The target is Nonstructural protein, and the sequence used here may be one domain of it: MIYFIYAIYDRISGTYTEPHLEYNDGCAQRWFESILNGSKFRHSDFDLIQLGEYNVNTGALVPLKQKEVIMVGADNG
The starting binder is a nanobody, with residues numbered straight along the chain: QVQLQESGGGLEQAGDSLRLSCAASGLTLSDNEMGWFRQAPGKEREFVAYINADGDIVYYTNSVKGRFTISRDNAKNTVYLQMNSLKPEDTAVYYCARLYKSDPINKAENYDYWGQGTQVTVSS

The predicted pose of the binder on its target:
């Protein structure tokens, strides 16, 4: 079984959240929106980033050669 | 004086590949986040791809994901857009630009230096 590894990047602070495993981009987007909706910060300050994969059968951790933005935060407007 | 110059555009058939280059002068690309945008006739300029200064984070608009690859060669002070599996819908003038405001990275209004554009035409 492969999980994908995501984090939220805060472009203002230049830091990432702790990594979060999800089955796919759709699940990650739902998580991202949930976190942003509970936040006081501007949503556009944040990006949902895919970092890599984790194989639970082998323990293999495979980073992407390039992290990929999956979704940018959107302000209401 | 800052200048960005796109090159590599041309006339292609559907399914072909093409590589665009964006060479900078007066600006050190290794310190800058860069994007590619395109503008088809009668349409607004739309986001295509983004790469951060280190080259380790990328973002693509959905219609090009899996087909286009943005990259940079900071030693050559150049950003590239590799376009594979071209479609007629990719026909546009392609522009490279430097991100001026940090967010959101997919809005043209947040970019302040623009190249002159290079025409890409894809026939069916």
């Amino acid at each position: 079984m492969i999980y994908f590894i995501y984090a939220i990047y805060d472009r203002i602070s230049g830091t990432y959240t702790e990594p979060h495993l999800e089955y796919n981009d759709g699940c990650a987007q739902r998580w991202f929106e949930s976190i942003l909706n509970g936040s006081k910060f501007r949503h556009s300050d944040f990006d949902l980033i895919q970092l890599g994969e984790y194989n639970v059968n082998t323990g293999a951790l495979v980073p992407l050669k390039q992290k990929e933005v999956i979704m940018v935060g959107a302000d209401n407007g | 004086q800052v200048q960005l110059q796109e090159s590599g555009g041309g006339l292609e058939q559907a399914g072909d590949s093409l590589r665009l280059s964006c060479a900078a002068s007066g600006l050190t690309l290794s310190d800058n986040e860069m994007g590619w945008f395109r503008q088809a006739p009668g349409k607004e300029r739309e986001f295509v791809a983004y790469i951060n200064a280190d080259g380790d984070i990328v973002y693509y608009t959905n219609s090009v994901k899996g087909r286009f690859t943005i990259s940079r060669d900071n030693a050559k002070n150049t950003v590239y857009l590799q376009m594979n599996s071209l479609k007629p819908e990719d026909t546009a003038v392609y522009y490279c630009a430097r991100l001026y405001k940090s967010d959101p990275i997919n809005k043209a209004e947040n970019y302040d230096y623009w190249g002159q554009g290079t025409q890409v035409t894809v026939s069916s």
Everything below comes from computation, both the structures and the binding effects; none of these binders has been made or tested in a lab.

The first mutant carries Tyr50Arg + Gly55Pro + Ser102Asn + Asp103Tyr. The predicted outcome for binding is a large decline. In the starting design, Tyr50 in CDR2 hydrogen-bonds to the target's Arg11, and Gly55 uses its backbone to bond to the target's Gln66. In CDR3, the backbone of Ser102 bonds to Arg11, while Asp103 forms a salt bridge with the target's Arg42 and lies against Ser44, though close to the like-charged Asp45. The model finds no reliable placement for the mutant, so its new contacts can't be read. Setting an arginine at position 50 near Arg11 probably brings repulsion, but the edits came together and none can be singled out. The starting design stays in place.

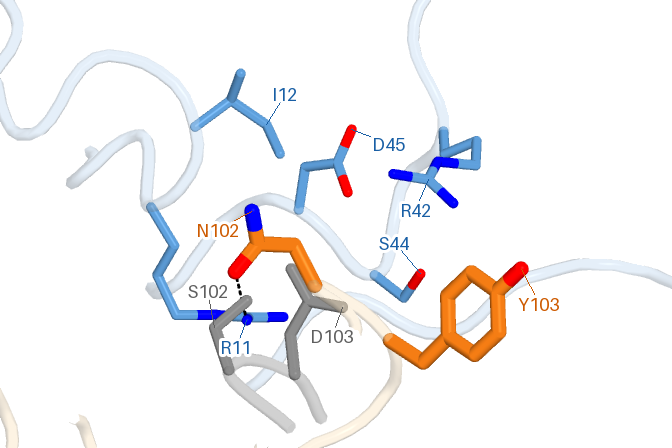
Asp103Tyr and Ser102Asn, with the old side chains in gray, the new ones in orange, and the target's Arg11, Ile12, Arg42, Ser44 and Asp45 in blue. Throughout, dashed lines are the polar contacts of just the one model drawn; the text counts only contacts that most of the models share.

Ile105Phe, placed in the best design so far, is predicted to shift binding unfavorably, and by a lot. Ile105 sits in CDR3, where it rests against the target's Arg11 and Val72. Phenylalanine is also hydrophobic, so loss of greasy character is not the obvious problem. Its larger ring may simply be too big for the space, though the model gives no dependable pose to confirm that. Isoleucine stays.

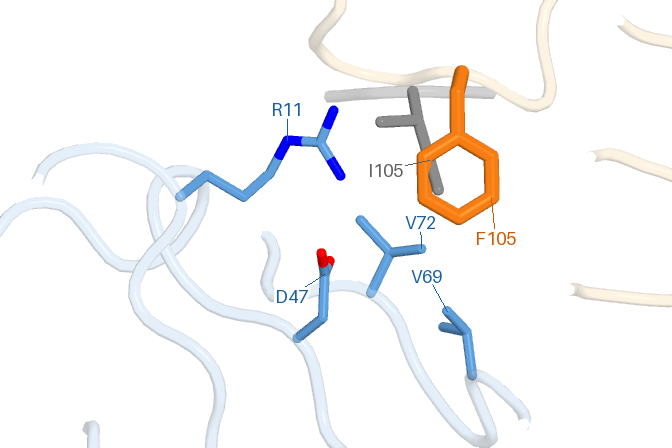
Ile105Phe beside the target's Arg11, Asp47, Val69 and Val72.

Next is the binder carrying Ile105Pro, which is predicted to outperform the best design so far. Pro105 still rests against the target's Val72 but no longer against Arg11. Other contacts go too: the binder's Glu33 loses its salt bridge with Arg11, Val58 comes away from Glu68, and Asp103 comes away from Ser44. The contacts therefore don't explain the gain; if anything, they point the other way. It is a useful reminder that a longer contact list need not mean a better predicted binder. Pro105 is carried forward.

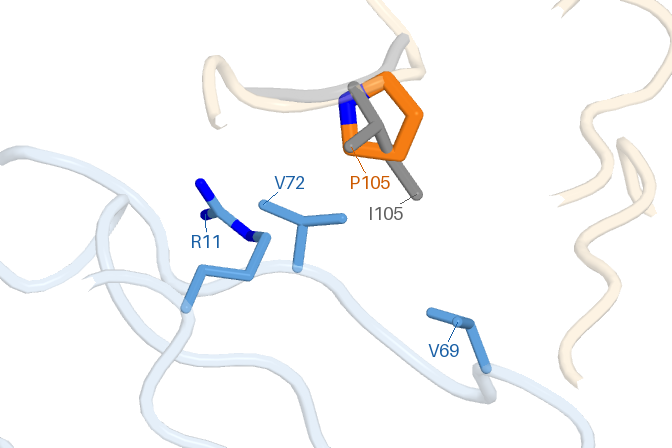
Ile105Pro with the target's Arg11, Val69 and Val72.

This mutant combines Asp56Gly + Val58Ile + Ser102Leu + Pro105Ala, and the verdict is strongly destabilizing for predicted binding. Asp56 in CDR2 pairs with the target's Lys67 twice over, through backbone hydrogen bonding and through a salt bridge. Val58 rests against Gln66 and shares backbone hydrogen bonds with Lys67 and Val69. Ser102 bonds to Arg11 through its backbone, and Pro105 meets Val72. No trustworthy pose emerges for the mutant. Glycine has no charge to offer Lys67, which is a likely part of the loss, but the other edits may matter as much. None is kept.

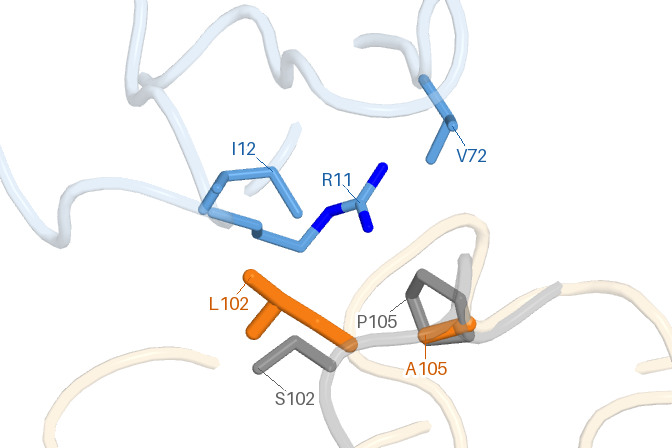
Ser102Leu and Pro105Ala, with the mutant laid onto the earlier design's pose, near the target's Arg11, Ile12 and Val72.

The following change is made to the binder: Ile51Leu + Gly55Met + Asp56Glu + Asp103Gly. The predicted outcome is a decline. Position 51 grazes the target's Gln66 before and after, and position 103 does the same with Arg11. Met55 moves onto Tyr9 and Tyr16, and its backbone bonds to Lys67 rather than Gln66. Glu56 keeps the backbone pairing with Lys67 but not the salt bridge, even though it has the same charge as aspartate. Val58 regains contact with Glu68, while Ser102 loses its backbone bond to Arg11. The missing salt bridge may contribute, but the edits can't be separated. The best design is unchanged.

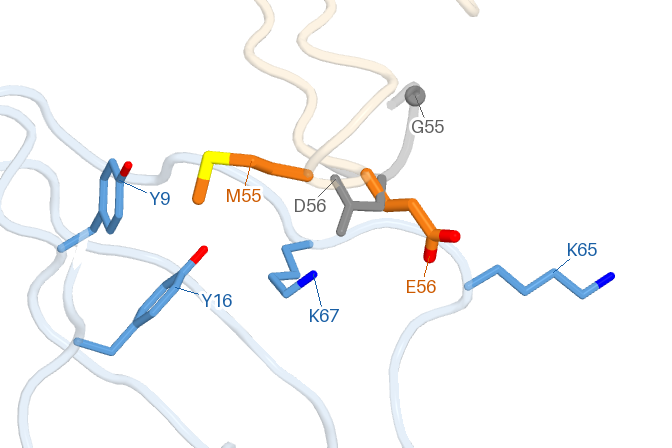
Gly55Met and Asp56Glu, with the old binder laid onto the new pose, near the target's Tyr9, Tyr16, Lys65 and Lys67.

Tyr59His, placed in the best design so far, is predicted to leave binding about where it was. Tyr59, in CDR2, lies against the target's Val69 and Val72. His59 keeps Val69 and gives up Val72, while its side chain gains a hydrogen bond to the backbone of Val69. A plausible reading is that the new polar contact makes up for the lost hydrophobic one. With no clear gain, tyrosine remains.

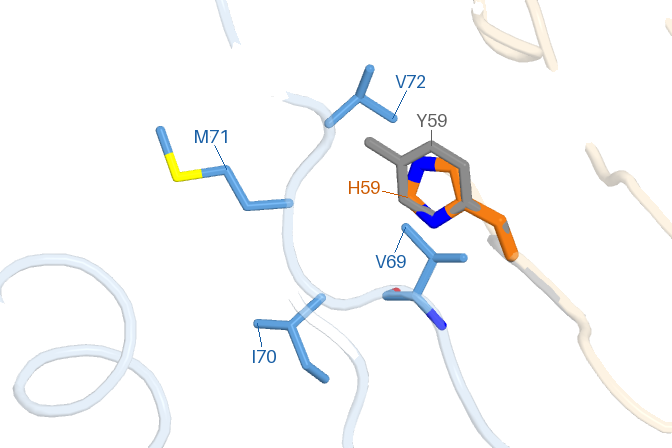
Tyr59His facing the target's Val69, Ile70, Met71 and Val72.

Shown here is the binder with Gly55Leu + Asp103Tyr, which is predicted to underperform the best design so far by a wide margin. Leu55 settles against the target's Tyr9, and its backbone bonds to Lys67 instead of Gln66. Tyr103 looks productive in isolation, resting against Arg11 and Asp47 and hydrogen-bonding to Asp47. Around them, however, Asp56 trades its salt bridge with Lys67 for contact with Gln66, Ser102 loses its backbone bond to Arg11, and Pro105 leaves Val72. The new contacts probably don't repay the lost ones. Which edit does more harm is unclear, and neither is adopted.

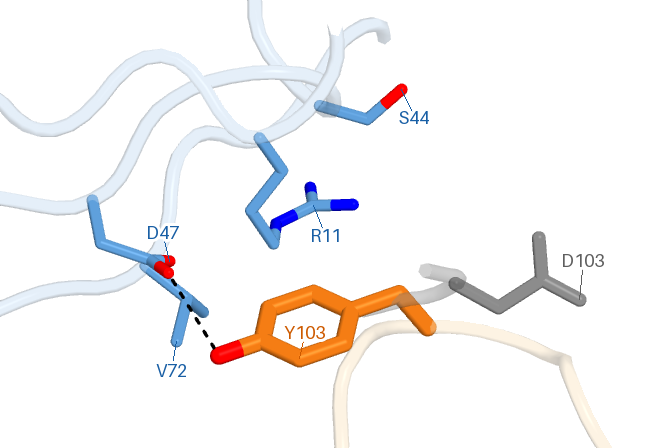
Asp103Tyr near the target's Arg11, Ser44, Asp47 and Val72.

A mutant with Ile57Thr + Tyr59Phe + Tyr100Leu + Lys101Pro gets a verdict of stabilizing for predicted binding. Thr57 in CDR2 still lies along the target's Lys67, as Ile57 did, and Phe59 still covers Val69 and Val72. Positions 100 and 101, in CDR3, have no lasting contact with the target in either version. The listed contacts are thus the same at every edited position and can't account for the improvement. Nor can any one edit be credited. All four are carried forward together, alongside Pro105.

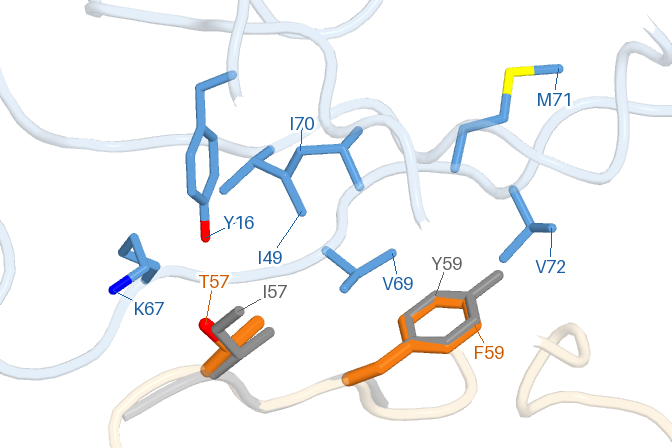
Tyr59Phe and Ile57Thr, with the target's Tyr16, Ile49, Lys67, Val69, Ile70, Met71 and Val72.

Now Val58Phe is made on its own. The predicted outcome for binding is a large decline. Val58 is a small hydrophobic residue in CDR2 that rests against the target's Gln66, while its backbone exchanges hydrogen bonds with Lys67 and Val69. Phenylalanine is much bulkier, and that extra size may disturb this close pairing. The model offers no reliable view of the mutant, so this remains an inference. Valine stays.

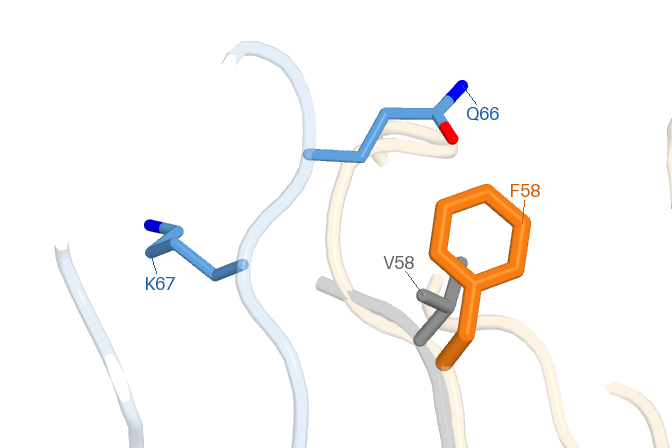
Val58Phe near the target's Gln66 and Lys67.

Ile51Pro + Asp103Tyr, placed in the best design so far, is predicted to shift binding strongly in the wrong direction. Neither original residue is a major contact: Ile51 in CDR2 brushes Gln66, and Asp103 in CDR3 brushes Arg11. The mutant has no dependable pose, so the contacts leave the size of the loss unexplained. Light contact evidently doesn't mean a position is free to change, though this pair doesn't reveal which edit is responsible. Both are dropped.

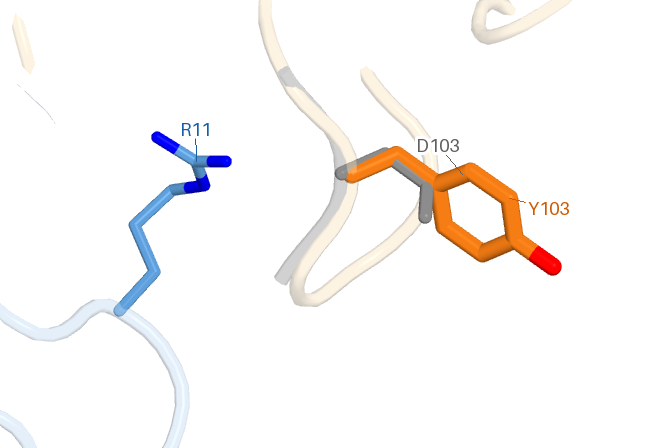
Asp103Tyr, with the mutant laid onto the earlier design's pose, near the target's Arg11.

Here the binder carries Asn106Phe, which is predicted to fall far below the best design so far. Asn106, in CDR3, only skims the target's Val72. A phenylalanine might seem a natural partner for a valine, yet the prediction disagrees. The ring is far larger than asparagine's side chain and may not fit, but there is no reliable pose to check. Asparagine is retained.

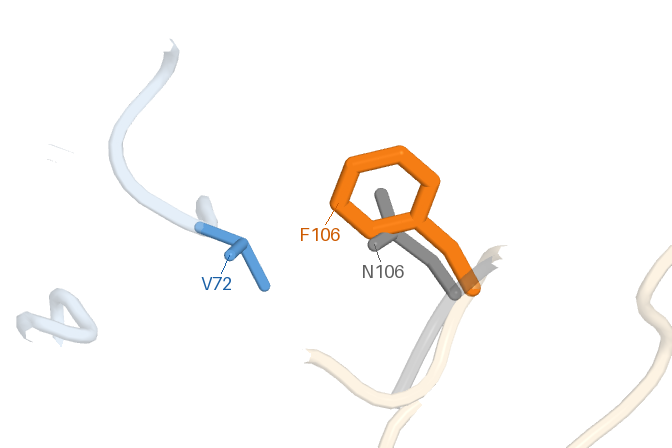
Asn106Phe near the target's Val72.

For the mutant with Phe59Tyr + Ser102Phe, the verdict is neutral for predicted binding. Tyr59 covers the target's Val69 and Val72 just as Phe59 does. Ser102, which in this design merely skims Arg11 and Ile12, becomes a phenylalanine that sits firmly against Ile12, a sensible hydrophobic match. Nearby, Asn106 gains contact with Val72, while Pro104 comes off both Ser44 and Val72. These gains and losses may roughly cancel. The best design keeps Phe59 and Ser102.

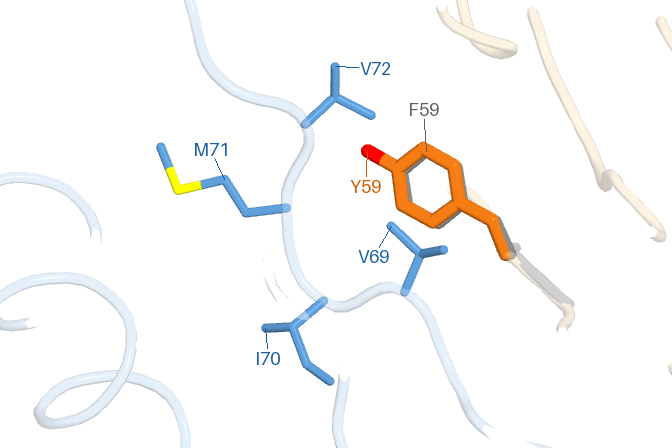
Phe59Tyr with the target's Val69, Ile70, Met71 and Val72.

The next change is Gly55Leu + Phe59Leu + Asp103Gly + Pro104Gly. The predicted outcome is a large decline. Phe59 lies over the target's Val69 and Val72, and Pro104 rests against Arg11, Ser44 and Val72. Gly55 contributes its backbone bond to Gln66, and Asp103 a passing touch on Arg11. Cutting Pro104 back to glycine removes a side chain that has contacts to lose, a likely cost, but with no reliable pose the blame can't be divided. The previous best carries on.

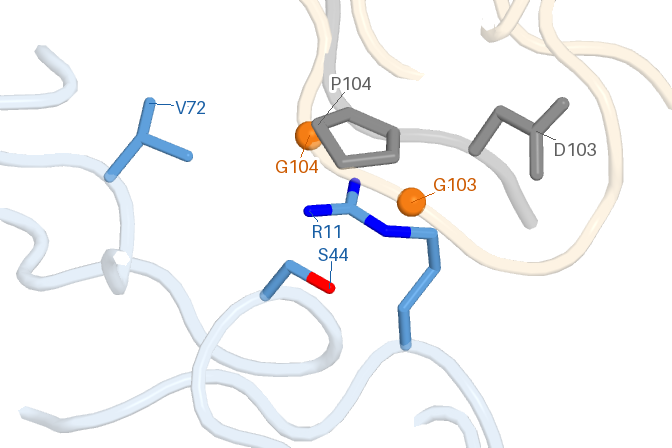
Pro104Gly and Asp103Gly near the target's Arg11, Ser44 and Val72.

Gly55Asp + Ser102Glu + Pro105Phe + Asn106Gln, placed in the best design so far, is predicted to shift binding unfavorably by a large amount. Before the edits, Gly55 bonds to the target's Gln66 through its backbone, Ser102 skims Arg11 and Ile12, Pro105 rests on Val72, and Asn106 lightly touches Val72. Glutamate near Arg11 looks attractive on charge alone, but that doesn't rescue the combination. Phe105 may again be too bulky. No dependable pose is available to test this, and none of the edits is kept.

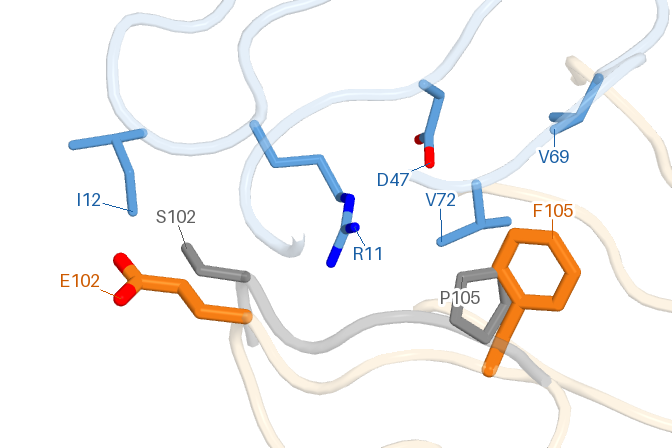
Pro105Phe and Ser102Glu near the target's Arg11, Ile12, Asp47, Val69 and Val72.

This binder carries Gly55Leu alone, and it is predicted to underperform the best design so far. Gly55's backbone bond to the target's Gln66 disappears, and Leu55 finds no lasting contact in exchange. Glycine has no side chain, so leucine's added bulk may be what disturbs the spot. Because nothing else changes, the predicted loss belongs to this edit. Glycine stays.

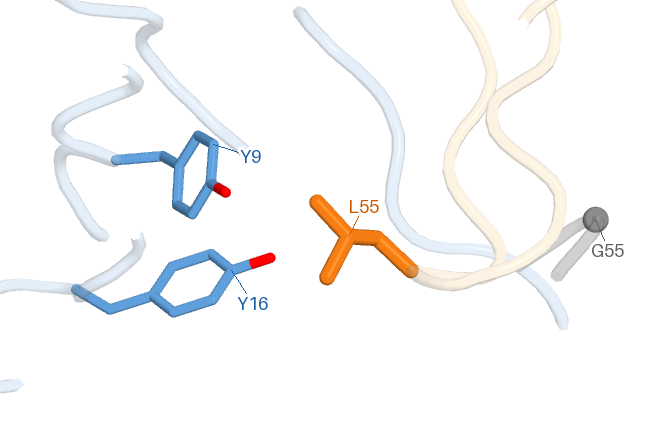
Gly55Leu, with the old binder laid onto the new pose, near the target's Tyr9 and Tyr16.

Another mutant combines Asp56Thr + Val58Leu + Phe59Trp + Pro104Asn, with a verdict of strongly destabilizing for predicted binding. These positions meet much of the target's surface: Asp56 pairs with Lys67, Val58 with Gln66, Lys67 and Val69, Phe59 with Val69 and Val72, and Pro104 with Arg11, Ser44 and Val72. Threonine can't supply the negative charge that Asp56 offers Lys67, which probably hurts. The pose is unreliable, though, and the other edits may share the cost. All four are rejected.

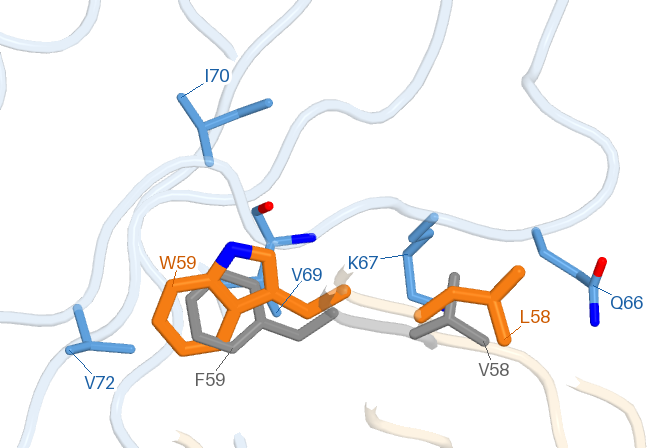
Val58Leu and Phe59Trp near the target's Gln66, Lys67, Val69, Ile70 and Val72.

A change is made to the CDR3 loop: Ser102Lys + Asp103Asn. The predicted outcome for binding is an improvement. Lys102 skims the target's Arg11 and Ile12 as Ser102 did, and Asn103 skims Arg11 as Asp103 did. Simple charge reasoning would have argued against adding a lysine and removing an aspartate beside an arginine. The contacts don't explain the result, and the two edits can't be told apart. Both are carried forward.

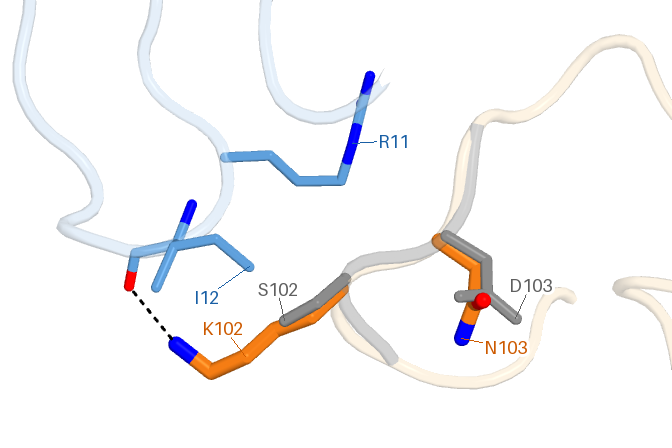
Ser102Lys and Asp103Asn near the target's Arg11 and Ile12.

That mutant is the overall best, predicted to bind far better than the starting design. It combines Ile57Thr + Tyr59Phe + Tyr100Leu + Lys101Pro + Ser102Lys + Asp103Asn + Ile105Pro: QVQLQESGGGLEQAGDSLRLSCAASGLTLSDNEMGWFRQAPGKEREFVAYINADGDTVFYTNSVKGRFTISRDNAKNTVYLQMNSLKPEDTAVYYCARLLPKNPPNKAENYDYWGQGTQVTVSS

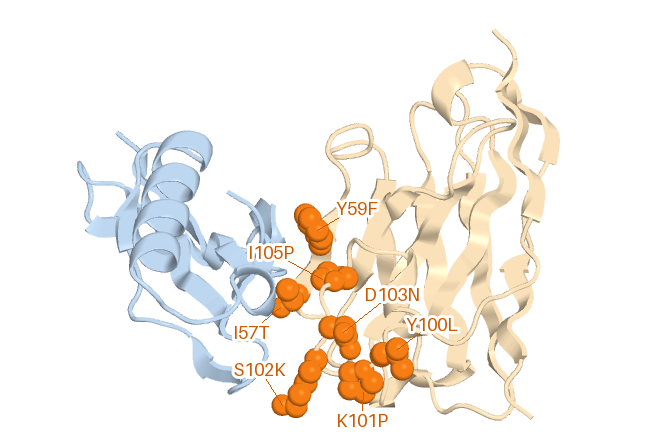
The whole final complex, with the target in pale blue, the binder in pale orange, and the side chains that differ from the start as orange spheres.

What does this target want from a binder? The predictions favor a CDR2 that pairs closely with the target's stretch from Gln66 to Val72. Position 55 should stay glycine: leucine alone is predicted to hurt, and every other replacement appears in a losing combination. Position 56 favors aspartate, whose negative charge suits Lys67, although its replacements were never tried alone. Position 58 wants valine; phenylalanine alone is predicted to be very costly, and isoleucine and leucine occur only in failed groups. Position 59 wants an aromatic side chain over Val69 and Val72. Phenylalanine and tyrosine both serve, and histidine holds level, while leucine and tryptophan remain doubtful.

In CDR3, the predictions favor a compact proline at 105 facing Val72, and they count against phenylalanine there. Asparagine is the safe choice at 106, where phenylalanine alone is heavily penalized. Proline at 104 is worth keeping, though its replacements were tested only in groups. Lysine at 102 with asparagine at 103 is favored as a pair, for reasons the contacts don't show, while tyrosine at 103 appears only in losing combinations. Above all, avoid adding bulk where the fit is already close, and don't assume that a lightly touching residue can be changed freely.